The target is a DUF3850 domain-containing protein from Gammaproteobacteria.

Target sequence: MKCSHTLKIDGEYFYEILTGNKKAEFRKDDGHGFRRGEVIRLRETIWLNFDPAIGEKQIAKQLIHTRREALILITDVTIVNEIYKELPREPKFVMLSFDLISVIDLNKGIFLP

Starting nanobody, numbered sequentially along the chain: QWQLVESGGGLVQAGGSLRLSCTASGFTLSNYLNGWYRQTAGNEREWVALILRGGATLYADSVKGRFTISRDNAKNTVYLQMNSLKPEDTAVYYCTARVTRGGSRRRNYWGQGTPVTVSS

The predicted pose of the binder on its target:
């Protein structure tokens, strides 16, 4: 399946997509944006952080890919700036409504539905 | 009000095995990223193994194939099975329950640590 875009997504949001609780994604659009019918690849990322407030040195602030990915089909694009006209015309903020097509966990070598 | 308690550490000979446990009270572990970190004297704390929401697991290269992380939701407990232990695995092991987004300390929980010593 051909993907129009590849985006990073935080692991908390990735989980909610897997469970069906999250069906929309808010993004800043810099001009060559998202269209209904496009397939987007979402790469799950997490931060490998210590919280320095507990008195421990950070090992590393590092963003890693978990090797889990989701394919989503954009079903609608809402341009928020057109709804809330008090916002400036730029930058555009969009809400992407989508269906989950598939999930893969590359660490297991098994395609998860 | 909240608590993470590690147990299962101790002294073991190289090649041996240990199973660490981390039990949470005051919150539900499965709502967080769970994991184990370790620290040696004079060094920064390093990640060892993580269990993501939904059950996917990640391992540091130094422990892949030897360590296994798992979670028992009914006991609100995360485990680290450590096999084929080496002297370089000697450290204080800390469990954590954290969010994946950077910067939010309010959602991160840490245990007090359980020491593991691997003798040759």
């Amino acid at each position: 399946m051909k993907c129009s875009h590849t985006l990073k997504i935080d692991g908390e949001y990735f989980y909610e997509i897997l469970t069906g609780n999250k069906k929309a994604e808010f993004r800043k659009d810099d001009g060559h944006g998202f269209r209904r019918g496009e397939v987007i690849r979402l790469r799950e990322t997490i931060w490998l952080n210590f919280d320095p407030a507990i008195g421990e040195k950070q090992i590393a602030k590092q963003l890693i890919h978990t090797r889990r990915e989701a394919l989503i089909l954009i079903t609608d694009v809402t341009i928020v700036n057109e709804i809330y006209k008090e916002l400036p015309r730029e930058p555009k903020f969009v809400m992407l409504s989508f269906d989950l097509i598939s999930v893969i966990d590359l660490n297991k070598g098994i395609f998860l539905p | 009000q909240w608590q993470l308690v590690e147990s299962g550490g101790g002294l073991v000979q190289a090649g041996g095995s240990l199973r660490l446990s981390c039990t949470a009270s005051g919150f539900t572990l499965s709502n967080y990223l769970n994991g184990w970190y370790r620290q040696t004297a004079g060094n920064e704390r390093e990640w060892v193994a993580l269990i993501l929401r939904g059950g996917a697991t990640l391992y540091a290269d130094s422990v892949k194939g030897r360590f296994t992380i798992s979670r028992d939701n009914a006991k609100n407990t995360v485990y680290l099975q450590m096999n084929s232990l080496k002297p370089e695995d000697t450290a204080v092991y800390y469990c954590t329950a954290r969010v994946t987004r950077g910067g939010s300390r309010r959602r991160n929980y840490w245990g007090q640590g359980t020491p593991v010593t691997v003798s040759s």

All structures and binding effects described here come from computer prediction, not from measurement.

What does R53Q/L58A do to the starting nanobody?

The design ranks worse, and its placement on the target is uncertain. In the parent's CDR2 loop, Arg53 forms salt bridges with target Glu12 and Glu16 and rests against Tyr15, while Leu58 meets target Thr66. Losing either the charge or the nonpolar bulk could be responsible.

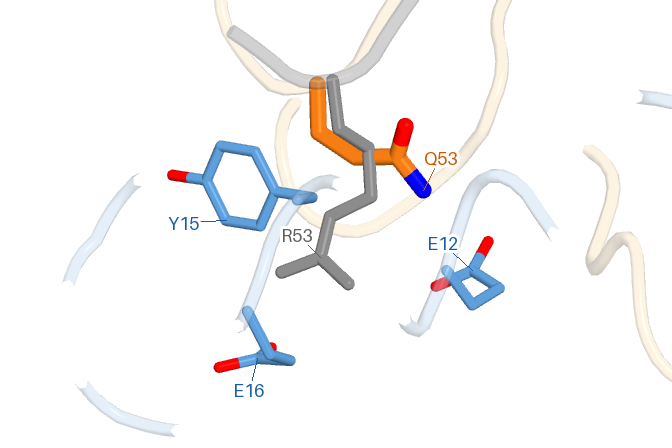
R53Q overlaid on the parent's pose near target Glu12, Tyr15 and Glu16, with the old side chain gray, the new one orange and target residues blue. Only one of the repeated predictions is pictured each time, with dashes for its possible hydrogen bonds; only those that persist from model to model count as bonds in the text.

How does L52K fare in the same loop?

Its predicted effect is strongly negative, leaving no reliable pose. The parent's Leu52 lies against target Thr66 and Arg68, so lysine probably puts an unwelcome positive charge beside that arginine.

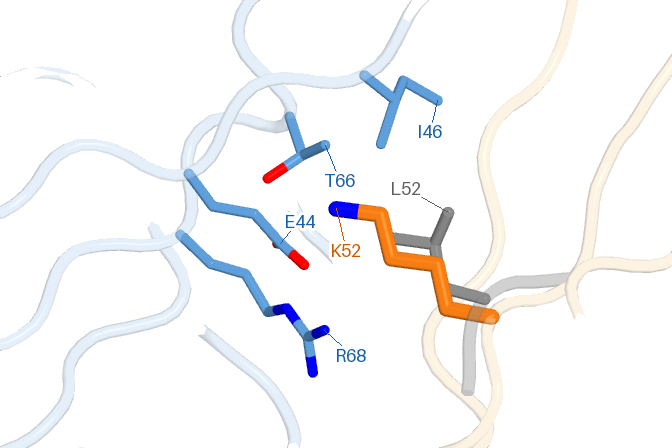
L52K overlaid on the parent's pose, with target Glu44, Ile46, Thr66 and Arg68.

What about R98Q/T100S in CDR3?

The ranking hardly moves. Gln98 loses arginine's hydrogen bond to the backbone of target Trp47. Ser100 gives up threonine's bonds to target Asp10 and Glu12 but pairs its backbone with that of Trp47, so losses and gains may cancel.

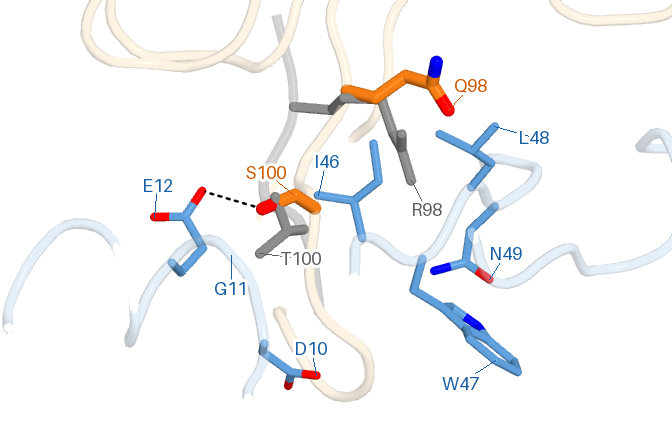
R98Q/T100S with target Asp10 to Glu12 and Ile46 to Asn49.

Does R98E/N108I make a difference?

It ranks about level with the parent. The binder shifts, with Glu98 only grazing target Leu48 and Ile108 making faint contacts. The positive charge at binder position 98 seems dispensable here.

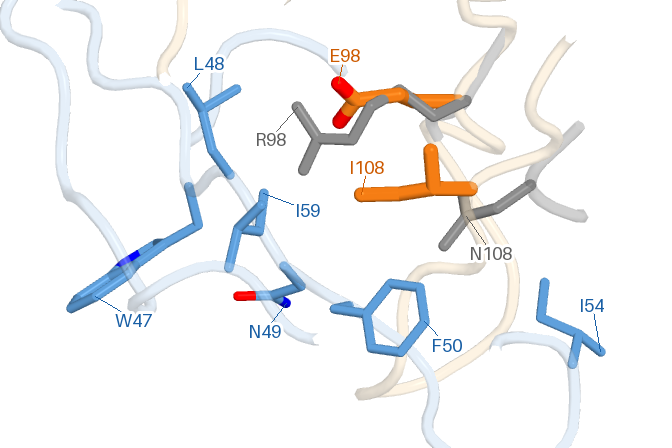
R98E/N108I near target Trp47 to Phe50, with the parent overlaid on the new pose.

What follows from T100F/R101H?

The predicted effect is neutral. Phe100 trades threonine's hydrogen bonds for packing against target Glu12 and Tyr13, and His101 loses arginine's salt bridge to target Asp10. The aromatic contact may offset those polar losses.

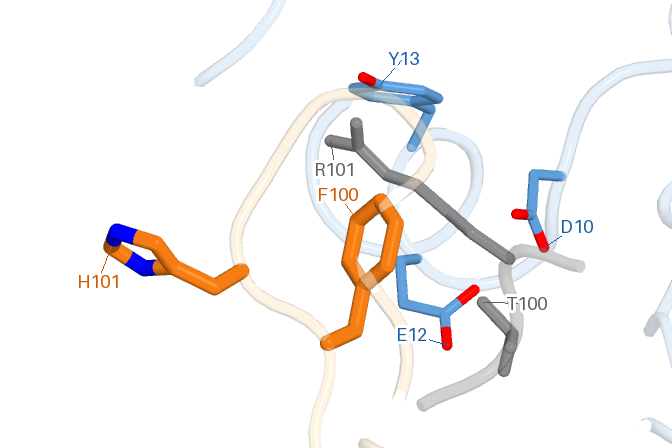
T100F/R101H near target Asp10, Glu12 and Tyr13, with the parent overlaid on the new pose.

Where does R53G/R105K rank?

Far worse, with no dependable placement. The parent's Arg105 has no lasting target contact, so the likelier cause is losing Arg53 and its salt bridges, though neither substitution is tested alone.

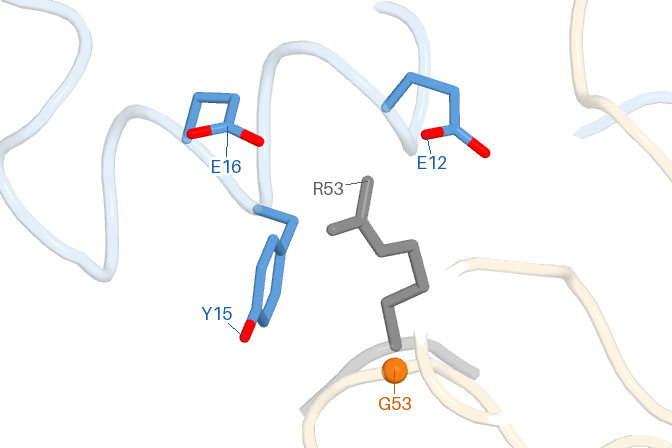
R53G overlaid on the parent's pose beside target Glu12, Tyr15 and Glu16.

What happens with L33I/T100S?

The predicted effect is positive, and this design becomes the parent. Ile33, in CDR1, touches target Ile46 more lightly than leucine does. Ser100 keeps the hydrogen bonds to target Asp10 and Glu12 and adds backbone bonds to Glu12 and Trp47. The smaller serine may let the loop settle closer, but either substitution could contribute.

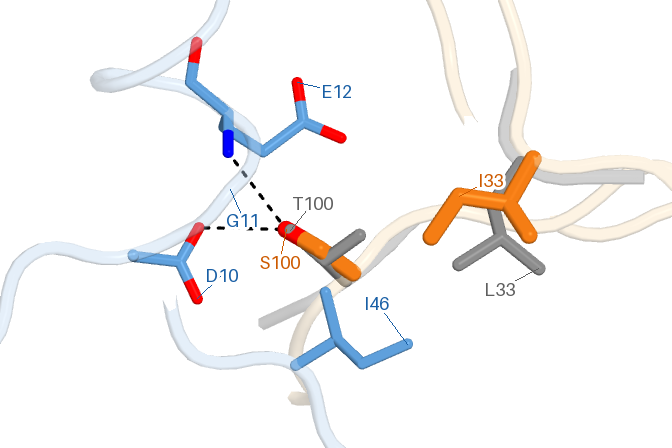
L33I/T100S with target Asp10, Gly11, Glu12 and Ile46.

And R98Q alone, on this parent?

It ranks better and is carried forward. Instead of bonding to the backbone of target Trp47, the side chain now lies along Leu48 and bonds to the backbone of Asn49, apparently a better fit to this strand. The design differs from the neutral R98Q/T100S only by L33I, suggesting that Ile33 also matters.

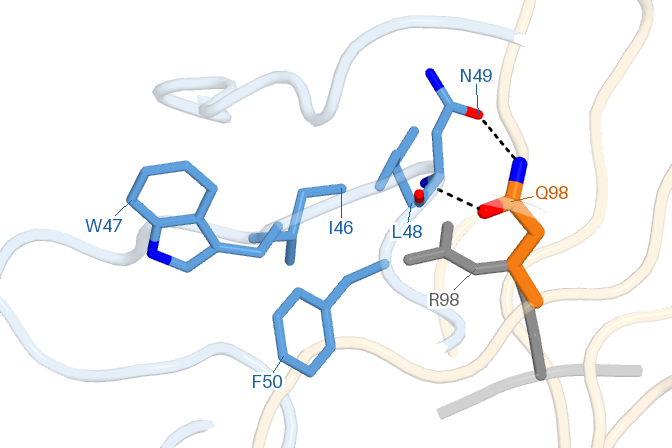
R98Q alongside target Ile46 to Phe50.

How does V99R/R101G compare?

This design ranks better and takes over as parent. Arg99 adds a salt bridge to target Glu12, which valine only rests against. Gly101 replaces arginine's packing against target Trp47 with backbone hydrogen bonds to Trp47 and Lys61. Charge pairing and a more pliable loop may both help.

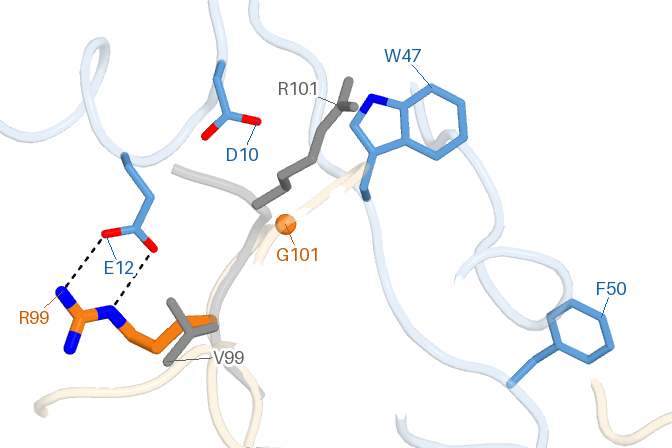
V99R/R101G with target Asp10, Glu12, Trp47 and Phe50.

What comes of S100I/G101I?

A large negative effect is predicted. Both positions lose their hydrogen bonds to the target, Ile101 makes no stable contact, and the binder moves. The branched, nonpolar side chains probably keep this loop from lying along target Trp47.

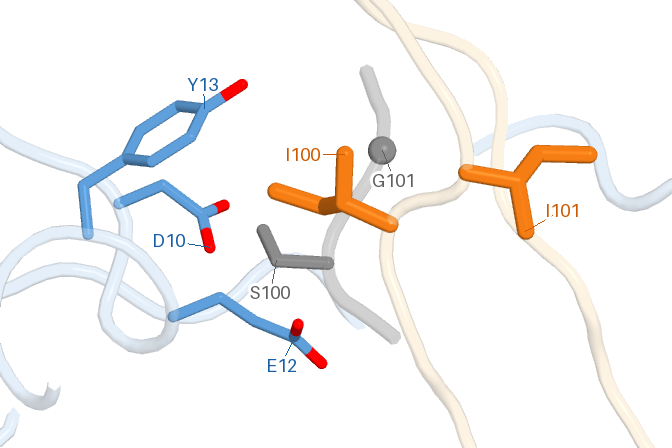
S100I/G101I near target Asp10, Glu12 and Tyr13, with the parent overlaid on the new pose.

What is the effect of L52W/Q98T?

The design ranks far worse. Trp52 gains contacts with target Glu44 and Ile46, but the pose shifts and Thr98 lacks glutamine's bond to target Asn49. Either the larger ring or threonine's shorter reach could be at fault; added contacts do not guarantee a better fit.

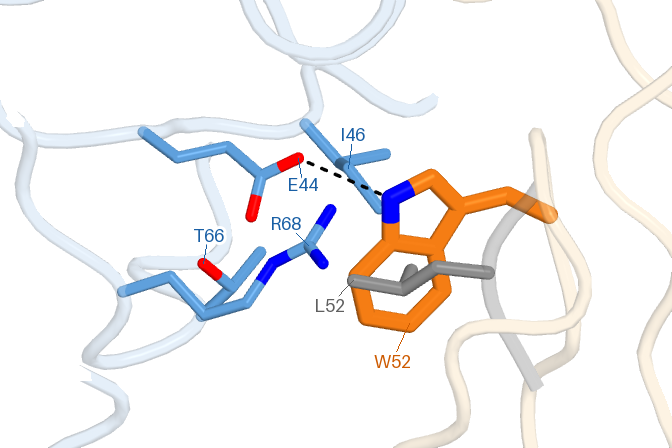
L52W among target Glu44, Ile46, Thr66 and Arg68.

How does the CDR3 loop take G101L/G102Q?

The predicted effect is negative. Leu101 keeps the backbone pairing with target Trp47 but loses the hydrogen bond to Lys61, while Gln102 reaches target Asp10. The new packing may not repay the lost bond and the flexibility of glycine.

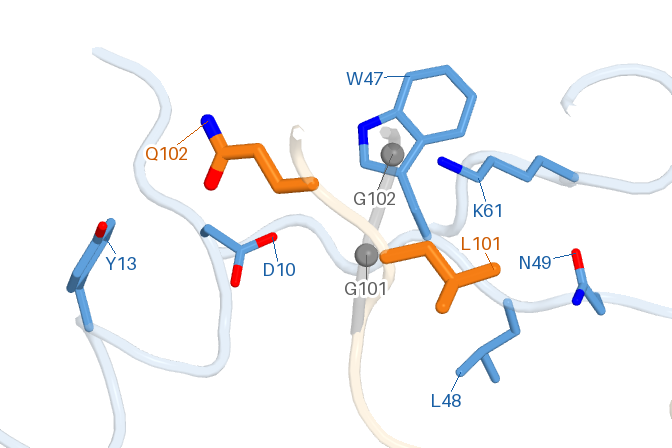
G101L/G102Q with target residues including Asp10, Trp47 and Lys61.

What does S100R do by itself?

It ranks far worse. Arg100 merely brushes target Glu12, serine's hydrogen bonds disappear, and the binder is displaced. Phe100 is tolerated in an earlier design, so the apparent need for a small residue may be specific to the present loop arrangement.

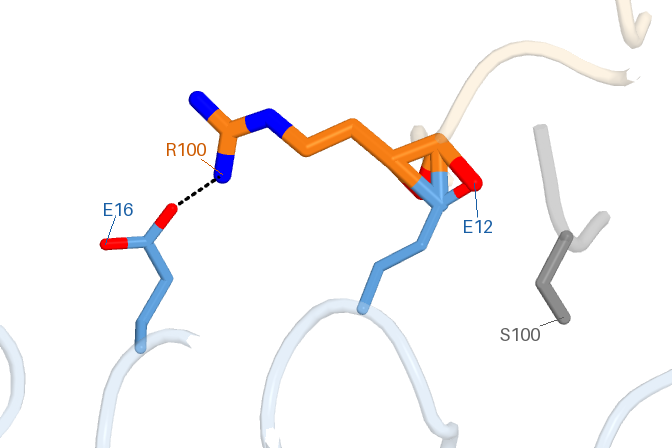
S100R near target Glu12 and Glu16, with the parent overlaid on the new pose.

Where does G102D/G103Y land?

Roughly level with the parent, which stays. Asp102 leans on target Trp47 and Tyr103 finds no consistent partner. The glycines they replace only skim the target, which may explain the tolerance.

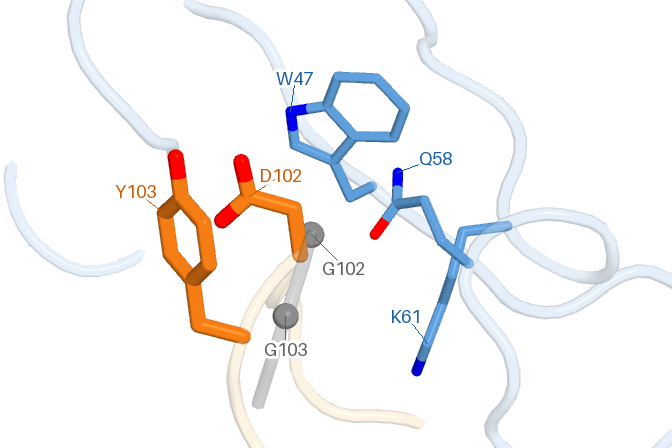
G102D/G103Y with target Trp47, Gln58 and Lys61.

And Q98S/G102D?

Here the predicted effect is strongly negative, despite a salt bridge from Asp102 to target Lys61. Ser98 loses the bond to target Asn49 and most contact with Leu48. Since the previous design tolerates G102D, the shortened side chain at 98 is the likelier cause.

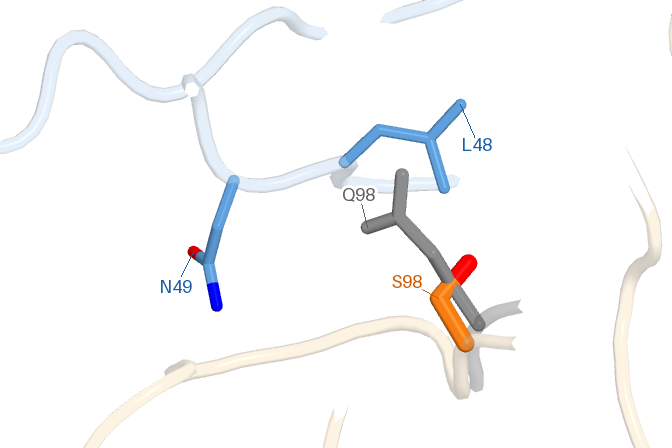
Q98S beside target Leu48 and Asn49.

How does S100L/S104D turn out?

It ranks far worse, with an altered pose. Leu100 still meets target Ile46 but makes none of serine's hydrogen bonds, and Asp104 loses a slight contact with target Lys61. By analogy with S100R, position 100 probably matters more.

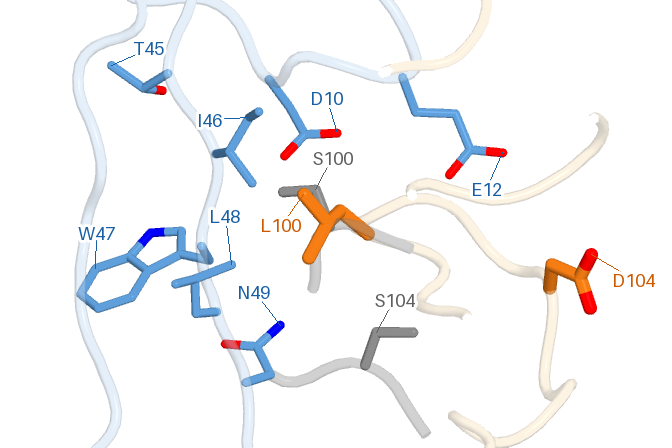
S100L/S104D near target Asp10, Glu12 and Thr45 to Asn49, with the parent overlaid on the new pose.

What does L52H/S100Y bring?

The predicted effect is large and negative, and no trustworthy pose emerges to explain it. The design replaces both the leucine against target Thr66 and the hydrogen-bonding serine, each already sensitive to a single substitution.

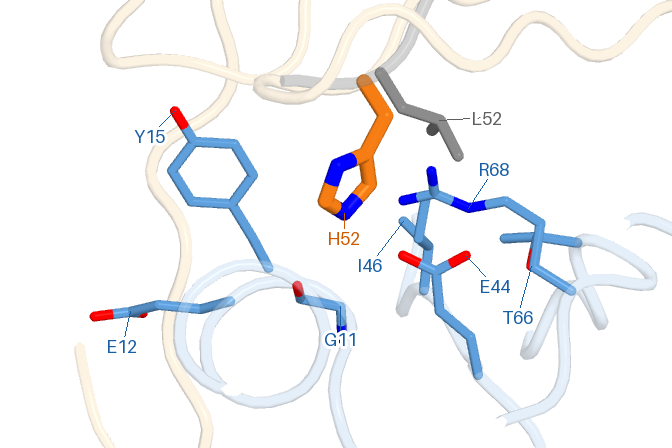
L52H overlaid on the parent's pose, with target residues including Ile46, Thr66 and Arg68.

Which design ranks best overall?

The one carrying L33I/R98Q/V99R/T100S/R101G, which ranks far better than the start and has a confidently predicted interface.

Its sequence: QWQLVESGGGLVQAGGSLRLSCTASGFTLSNYINGWYRQTAGNEREWVALILRGGATLYADSVKGRFTISRDNAKNTVYLQMNSLKPEDTAVYYCTAQRSGGGSRRRNYWGQGTPVTVSS

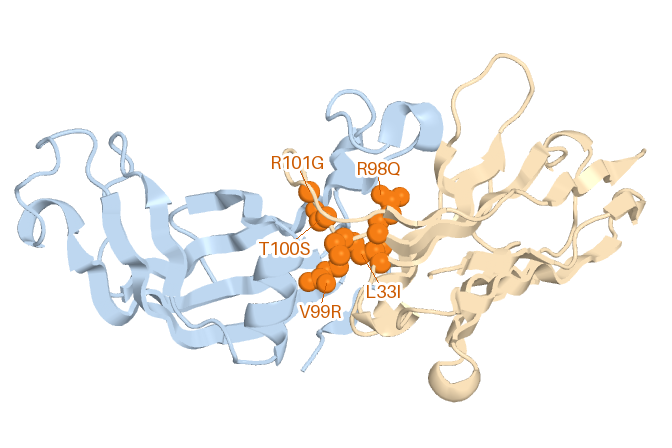
The final complex, with the target pale blue, the binder pale orange and side chains that differ from the start as orange spheres.

What does this target want from a binder?

The predictions favor a CDR3 that hydrogen-bonds to the backbone of the target strand from Trp47 to Asn49. That means glutamine's reach at binder position 98, a small hydroxyl side chain at 100 that also bonds to target Asp10, and probably glycine at 101. They also favor arginines near target Glu12, supplied by binder positions 53, 99 and 106.

Nonpolar contacts complete the modelled interface. Binder Ile33 and Leu50 meet target Leu48, binder Leu52 and Leu58 cover target Thr66, and framework Tyr37 and Trp110 rest against target Phe50.

The predictions argue against lysine at 52 and bulky residues at 100 in the final loop. Less certainly, because the substitutions come in pairs, they disfavor removing Arg53, shortening Gln98, or placing aromatic rings at 52 or large nonpolar residues at 101.